Scientist: The surface this binder covers is a set of strands and neighbouring loops on the N-terminal domain of DsbD, a bacterial thiol:disulfide interchange protein.

The target sequence is MGEPTKVTGKRSAALQAKIPVTVLPGYHVNSDKPSEEYLIPLKLTWNSTGALKPGAIVYPKPSLEKYEFSEKPISVLTGSFDLVASFKVAPDAPAGPGSAAGTLRYQACNNRACFAPKNVEVKVPYLIQ

The starting minibinder, 63 residues long, is SNPVYFPFASYENGRIIFRMVELTPEEARELLREIEEGLVTFYDRRDREAQREEIKRFLEENQ

Predicted starting complex, target first:
Amino acid sequence: MGEPTKVTGKRSAALQAKIPVTVLPGYHVNSDKPSEEYLIPLKLTWNSTGALKPGAIVYPKPSLEKYEFSEKPISVLTGSFDLVASFKVAPDAPAGPGSAAGTLRYQACNNRACFAPKNVEVKVPYLIQ
Amino acid sequence: SNPVYFPFASYENGRIIFRMVELTPEEARELLREIEEGLVTFYDRRDREAQREEIKRFLEENQ
């Protein structure tokens, strides 16, 4: 069992948070840039970030896999990987703990179907020094 | 009747985990609705019909 990642930073500093992801065997998740328009991309969106200004999200390198249900290989994620979120601490941020809350939209598939896209909520705890 | 499985993501101890879970009747009704609305993409039309029948049977036995 892994511990939650906590990020620490000073006012005006840049921060990165890793959000670990595991896709257990039996299916895959679409990457952030799927190969077909009808496939829904993996996308992390922030709902609130407190004293942090959100920046880019770095998604892992996907695999191109050929499945019977698709004419072309599709861009997928399997196994374990990290989403890496960049932030900058506001110059007037108060010292102390806080939390960024976000929504990860995903579409998972097995060997017969790609299911409706869904959301999962995530939280990133932080400490302003 | 056979269980119906659905890929599900959860946020646990600072990580996101995608796993296949057995559906409750409520979740199975939602999946059936999503299939009927065309929100689930099947490779083979026969697989769509088989899945619909599997869910319907599950719901009949678990009401």

How do they meet?

Colleague: The binder's second strand pairs with the target's backbone from Pro20 to Leu24, and a binder loop runs along the target's Arg112 to Ala116. Every structure and binding effect here comes from computation, not experiment. Each mutant is compared with the reference, the best design so far.

Scientist: The binder's loop residue Thr41 makes a backbone hydrogen bond with the target's Cys114. Is Thr41 to Ser likely to hurt?

Colleague: Yes, predicted binding weakens. Serine keeps that bond, but binder residues 18 and 19 lose contact with the target's Tyr27. The local contacts don't explain why.

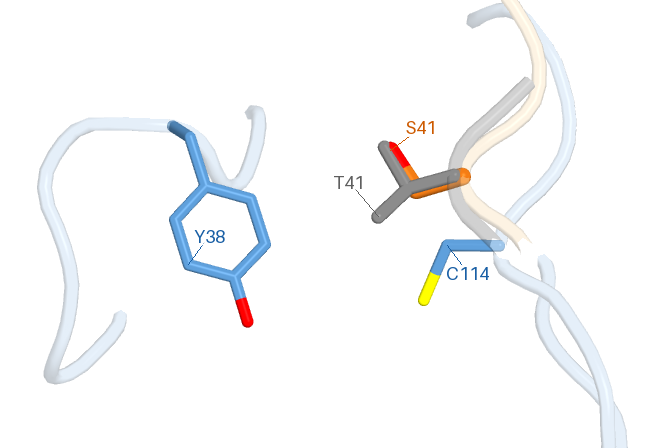
Thr41 to Ser near the target's Tyr38 and Cys114, with the old side chain gray, the new one orange and target residues blue. Here and below, any dashes link polar atoms that lie close in one sampled model; only those that persist from model to model count as bonds in the text.

Scientist: Take Val40 to Thr, Asp47 to Asn and Gln51 to Met together. The loop valine touches the target's Phe115, and the other two, in the second helix, meet its Arg112. Does this mutant bind worse?

Colleague: Yes, worse in the model. Thr40 and Met51 touch the target's Phe115 and Asn47 hydrogen-bonds to its Arg112, while the same Tyr27 contacts disappear. No single change can be blamed.

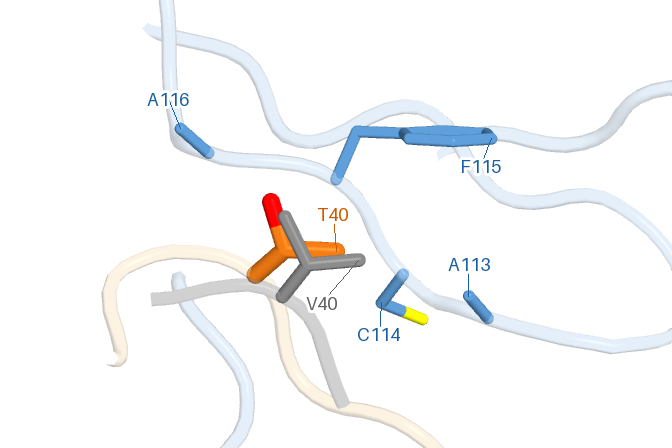
Val40 to Thr beside target residues Ala113 to Ala116.

Scientist: The binder's Phe18, in the second strand, lies against the target's Val21, Val23, Tyr27, Val29 and Tyr106. Does Phe18 to Met make it stick better?

Colleague: Yes, predicted binding improves greatly, and this becomes the reference. Methionine touches the target's Val23, Leu24 and Tyr27 and keeps the backbone bond to Thr22. A flexible hydrophobic chain may fit here more easily than a rigid ring.

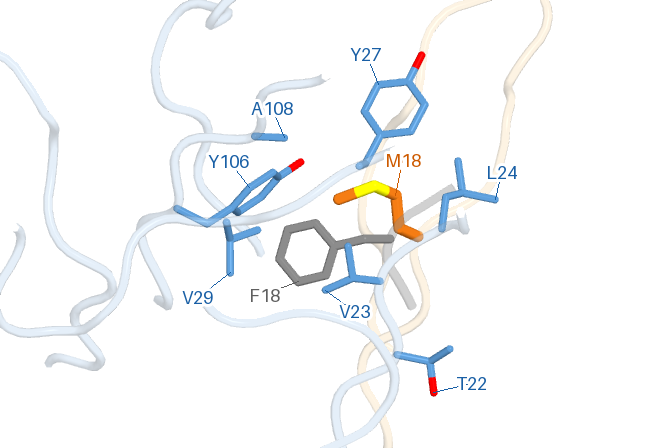
Phe18 to Met among the target's Val23, Leu24, Tyr27 and Tyr106.

Scientist: In this reference, the binder's Asp47 forms a salt bridge with the target's Arg112. What happens with Asp47 to Asn alone?

Colleague: Binding likely drops sharply. Asparagine hydrogen-bonds to that arginine's backbone instead. It is about the size of aspartate but neutral, so the missing charge is the probable cause.

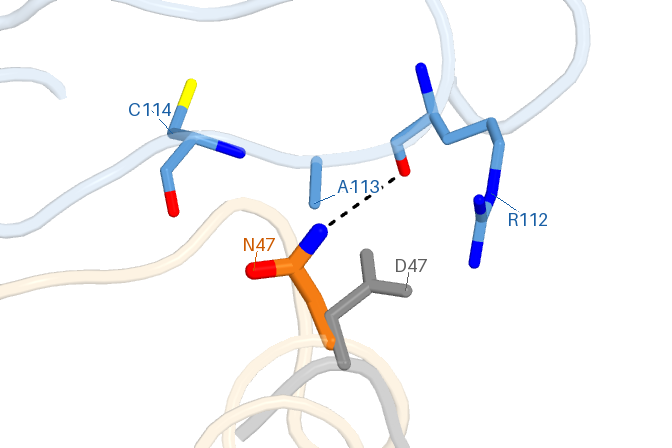
Asp47 to Asn near the target's Arg112, with the old binder laid onto the new pose.

Scientist: Imagine Phe6 to Ala, Val40 to Thr and Thr41 to Arg. Phe6, in the first strand, and Val40 touch the target's Phe115, while Thr41 bonds to its Cys114. How does affinity compare?

Colleague: It is predicted to be higher, and all three changes enter the reference. Ala6 only grazes the target's Phe115, Arg41 keeps the backbone bond, and Thr40 adds a hydrogen bond to the backbone of the target's Ala116. That bond may help, but the credit can't be divided.

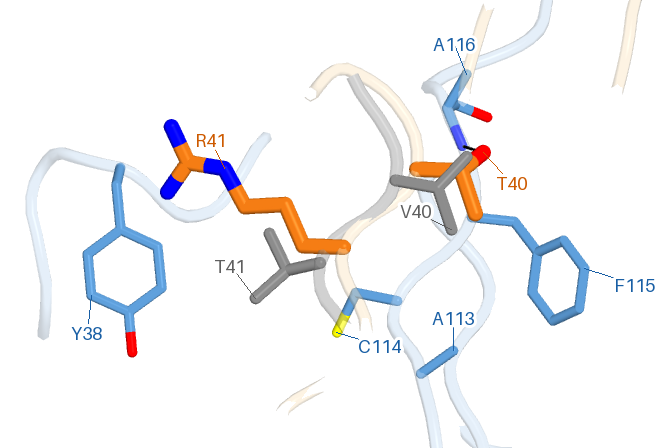
Val40 to Thr and Thr41 to Arg alongside the target's Cys114, Phe115 and Ala116.

Scientist: The binder's loop residue Phe42 rests on the target's Ala113. Is Phe42 to Pro positive, negative or null for affinity?

Colleague: Strongly negative, most likely. The binder shifts, and proline leaves that alanine and just brushes the target's Ile40. Proline removes the aromatic ring and restricts the backbone, either of which could unsettle the loop.

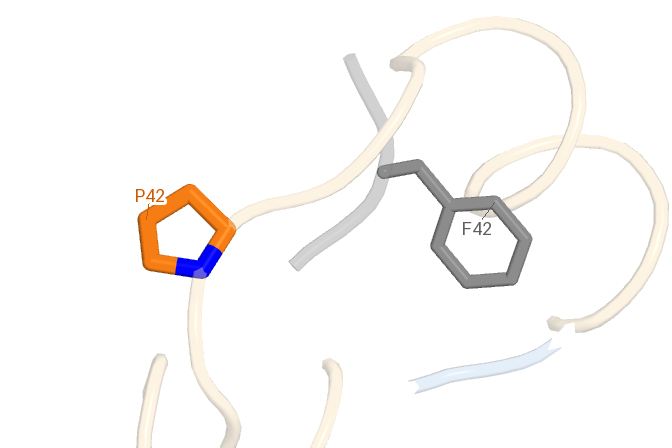
Phe42 to Pro, with the old binder laid onto the new pose and no target residue near enough to draw.

Scientist: Ala50, in the binder's second helix, has no lasting target contact. Would Ala50 to Glu hurt?

Colleague: No, the modelled interaction stays about the same, so the reference stands. Glutamate finds no steady partner either. The binder's Tyr43 gains contacts, without evident benefit.

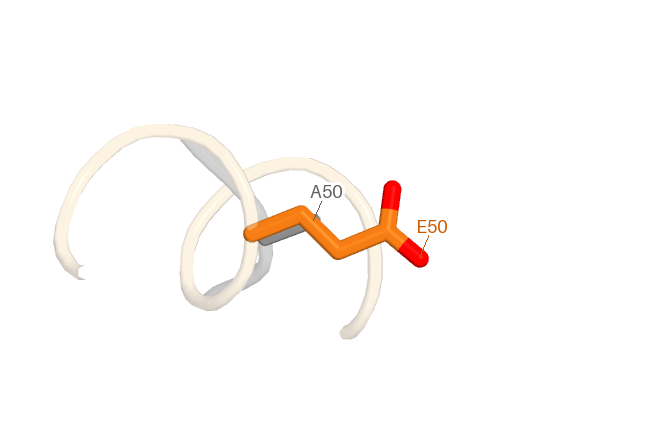
Ala50 to Glu, with no target residue near enough to draw.

Scientist: Back to Phe42, over the target's Ala113. Does Phe42 to Val bind worse?

Colleague: Yes, far worse by prediction. Valine still reaches the alanine, but binder residues 39 and 40 lose their bonds to the target's Ala116. Together with the proline result, this suggests the large ring holds the loop in shape.

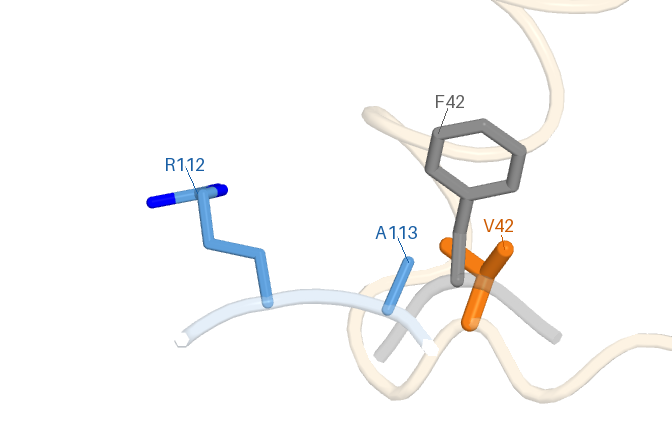
Phe42 to Val next to the target's Arg112 and Ala113.

Scientist: Consider Arg15 to Lys, Met18 to Phe and Asp47 to Asn. On the target, Arg15 touches Pro20, Met18 now touches Val23, Leu24, Tyr106 and Ala108, and Asp47 pairs with Arg112. Does binding improve?

Colleague: No, it is expected to worsen. Lys15 keeps its contact and Phe18 reaches the target's Val21 and Val29, but the salt bridge goes. Earlier single changes favored methionine and aspartate, so both replacements are suspects.

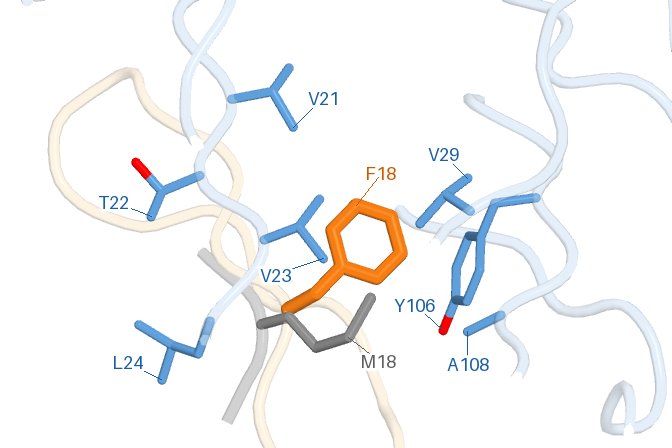
Met18 to Phe among the target's Val21, Val23, Val29 and Tyr106.

Scientist: What happens with Arg15 to Val, where the binder's second strand meets the target's Pro20?

Colleague: Binding likely stays put, and so does the reference. Valine touches that proline and also the target's Met1. The positive charge seems dispensable here.

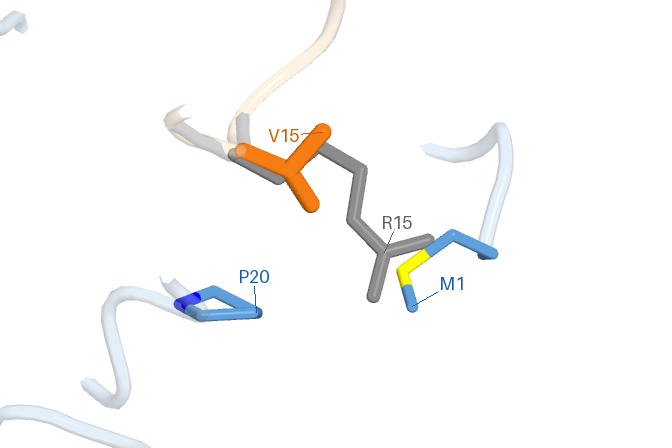
Arg15 to Val beside the target's Met1 and Pro20.

Scientist: The binder's loop residue Leu39 touches the target's Ala116 and shares a backbone hydrogen bond with it. How would Leu39 to Ile compare?

Colleague: Predicted affinity is comparable, so leucine stays. Isoleucine loses the bond but keeps the nonpolar contact, which appears to be enough.

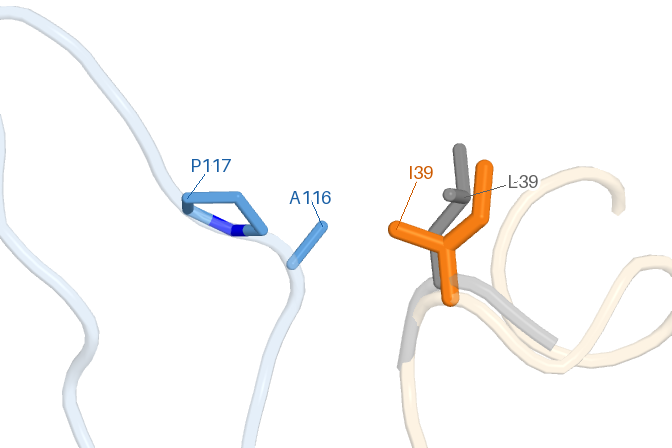
Leu39 to Ile near the target's Ala116 and Pro117.

Scientist: How do you rate Asp47 to Glu, at the salt bridge with the target's Arg112?

Colleague: Null, most likely, and aspartate remains. Glutamate keeps the bridge despite its extra carbon. Set against asparagine, this suggests charge matters more than length.

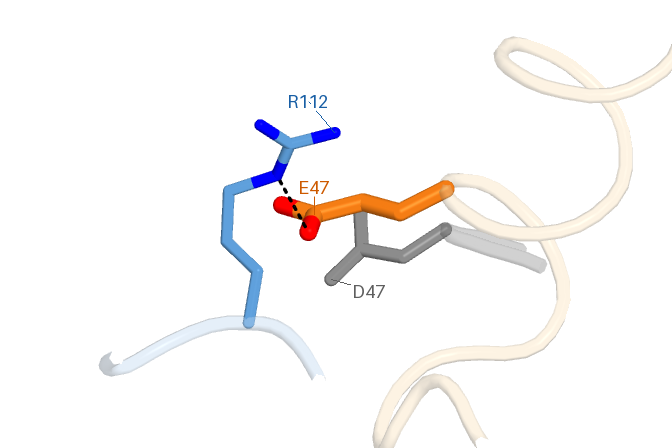
Asp47 to Glu facing the target's Arg112.

Scientist: Is Leu39 to Glu likely to harm the interaction, given that leucine sits against the target's Ala116?

Colleague: Yes, the model has it much weaker. Glutamate makes no stable contact and the binder shifts. Since isoleucine is tolerated, this spot probably needs a hydrophobic side chain; an alanine offers a charge nothing to pair with.

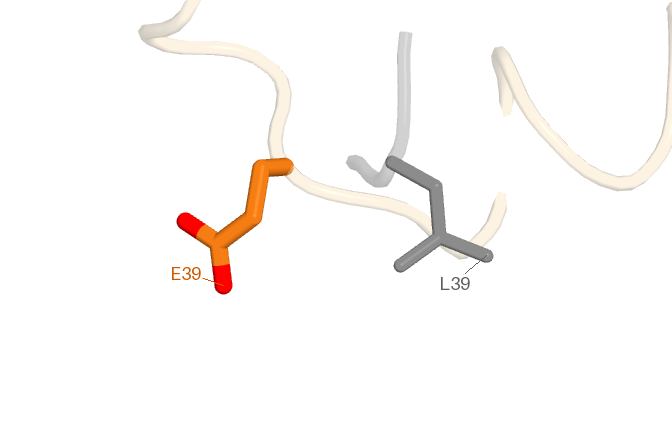
Leu39 to Glu, with the old binder laid onto the new pose and no target residue near enough to draw.

Scientist: Now Met18 to Phe, Phe42 to Pro and Tyr43 to Val. Met18 lies by the target's Val23 and Tyr106, and Phe42 by its Ala113. Tyr43 touches its Glu68, Phe69 and Arg112, with a backbone bond to the arginine. Does this bind worse?

Colleague: Yes, computed binding is far weaker. Phe18 contacts the target's valines, but Pro42 and Val43 move to its Tyr38, and the bond to Arg112 is lost. Proline is very damaging alone, so Val43's share is unknown.

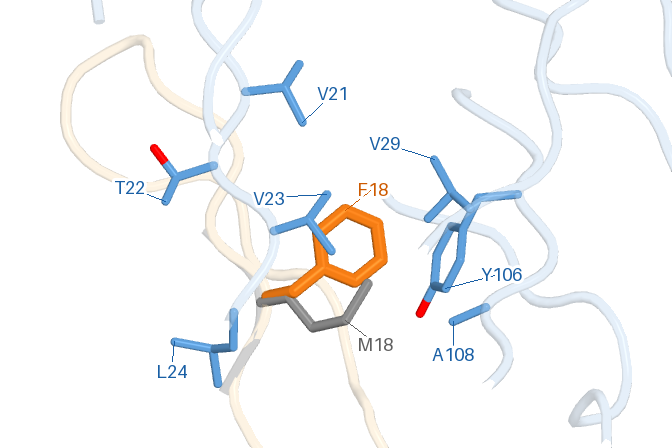
Met18 to Phe near the target's Val21, Val23, Val29 and Tyr106.

Scientist: Met20, in the binder's second strand, leans on the target's Leu24 and Tyr27. Does Met20 to Gln strengthen binding?

Colleague: No, it is predicted to stay roughly level, so methionine is kept. Glutamine still touches the leucine and hydrogen-bonds to the tyrosine, perhaps trading a nonpolar contact for a polar one of similar worth.

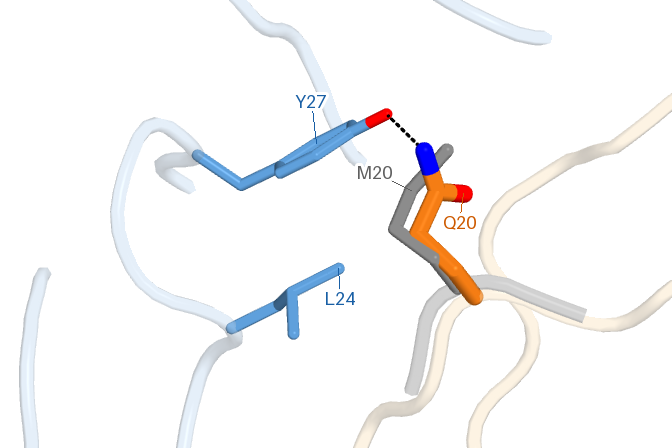
Met20 to Gln beside the target's Leu24 and Tyr27.

Scientist: What happens with Phe8 to His, Ile16 to Leu and Asp47 to Leu? On the target, Phe8 touches Lys118, Ile16 nestles among Ile19, Val21, Leu104, Val120 and Val122, and Asp47 pairs with Arg112.

Colleague: Binding likely falls steeply. The binder shifts, His8 only skims the target's Tyr106, and Leu16 keeps just Val21 and Val120 from that cluster. Leu47 gives up the salt bridge and meets the target's Phe69. Lost charge and poorer packing could both contribute.

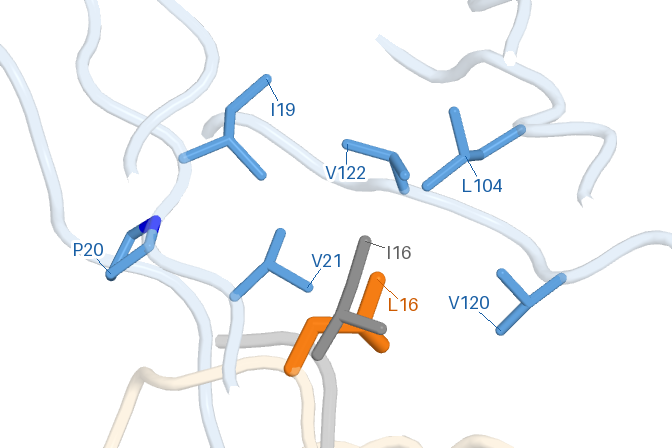
Ile16 to Leu among the target's Ile19, Val21, Leu104, Val120 and Val122.

Scientist: Imagine only Tyr43 to Trp, where the binder's loop meets the target's Glu68, Phe69 and Arg112. How does affinity compare?

Colleague: It is roughly unchanged in the prediction, so tyrosine stays. Tryptophan keeps the target's Phe69 and the backbone bond to Arg112, exchanging Glu68 for Ala113 and Cys114. Either aromatic seems to fit.

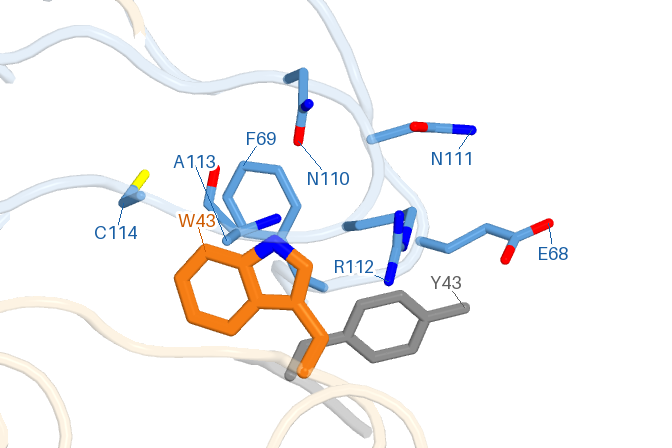
Tyr43 to Trp near the target's Phe69, Arg112, Ala113 and Cys114.

Scientist: How do you rate Met18 to Phe, Met20 to Pro and Gln51 to Met? Met18 touches the target's Val23, Leu24, Tyr106 and Ala108, Met20 touches its Leu24 and Tyr27, and Gln51 now has no steady partner.

Colleague: Negative, most likely. On the target, Phe18 reaches Val21 and Val29, Pro20 retains only Tyr27, and Met51 meets Phe115. The returning phenylalanine is a plausible cause, though proline could also disturb the strand.

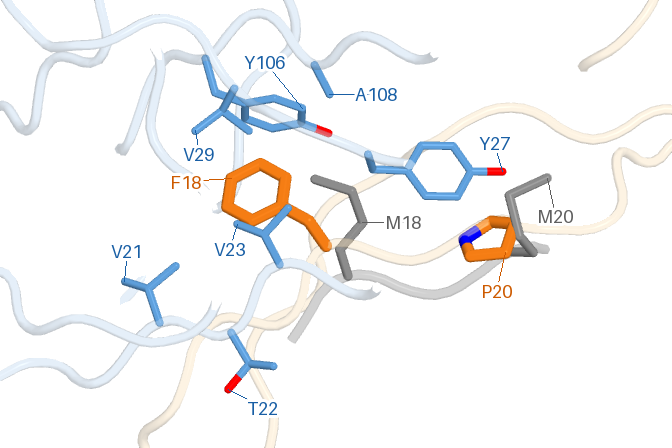
Met18 to Phe and Met20 to Pro near the target's Val23, Tyr27 and Tyr106.

Scientist: Which design comes out best overall?

Colleague: The one carrying Phe6 to Ala, Phe18 to Met, Val40 to Thr and Thr41 to Arg. It is predicted to bind far better than the start, with a confidently modelled interface.

Its sequence is SNPVYAPFASYENGRIIMRMVELTPEEARELLREIEEGLTRFYDRRDREAQREEIKRFLEENQ

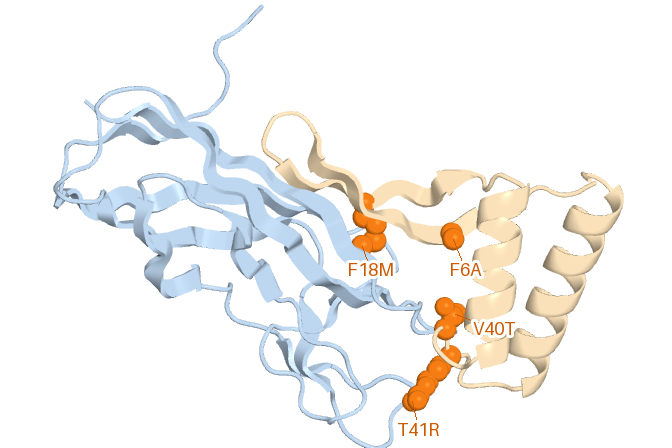
The final complex, with the target pale blue, the binder pale orange and side chains that differ from the start as orange spheres.

Scientist: So what does this target want from a binder?

Colleague: The predictions favor a strand paired with the target's Pro20 and Thr22, with methionine over phenylalanine at binder position 18. Ile16 fills the neighbouring hydrophobic cluster, though it is never changed alone.

Along the target's Arg112 to Ala116, they favor a binder loop with leucine or isoleucine at 39, phenylalanine at 42 and a large aromatic at 43, plus an acid at 47 to pair with that arginine. Thr40 and Arg41 are supported only as part of a group with Ala6. Binder positions 15, 20 and 50 tolerate the single changes tried.

They argue against glutamate at 39, serine at 41, proline or valine at 42, and a neutral side chain at 47.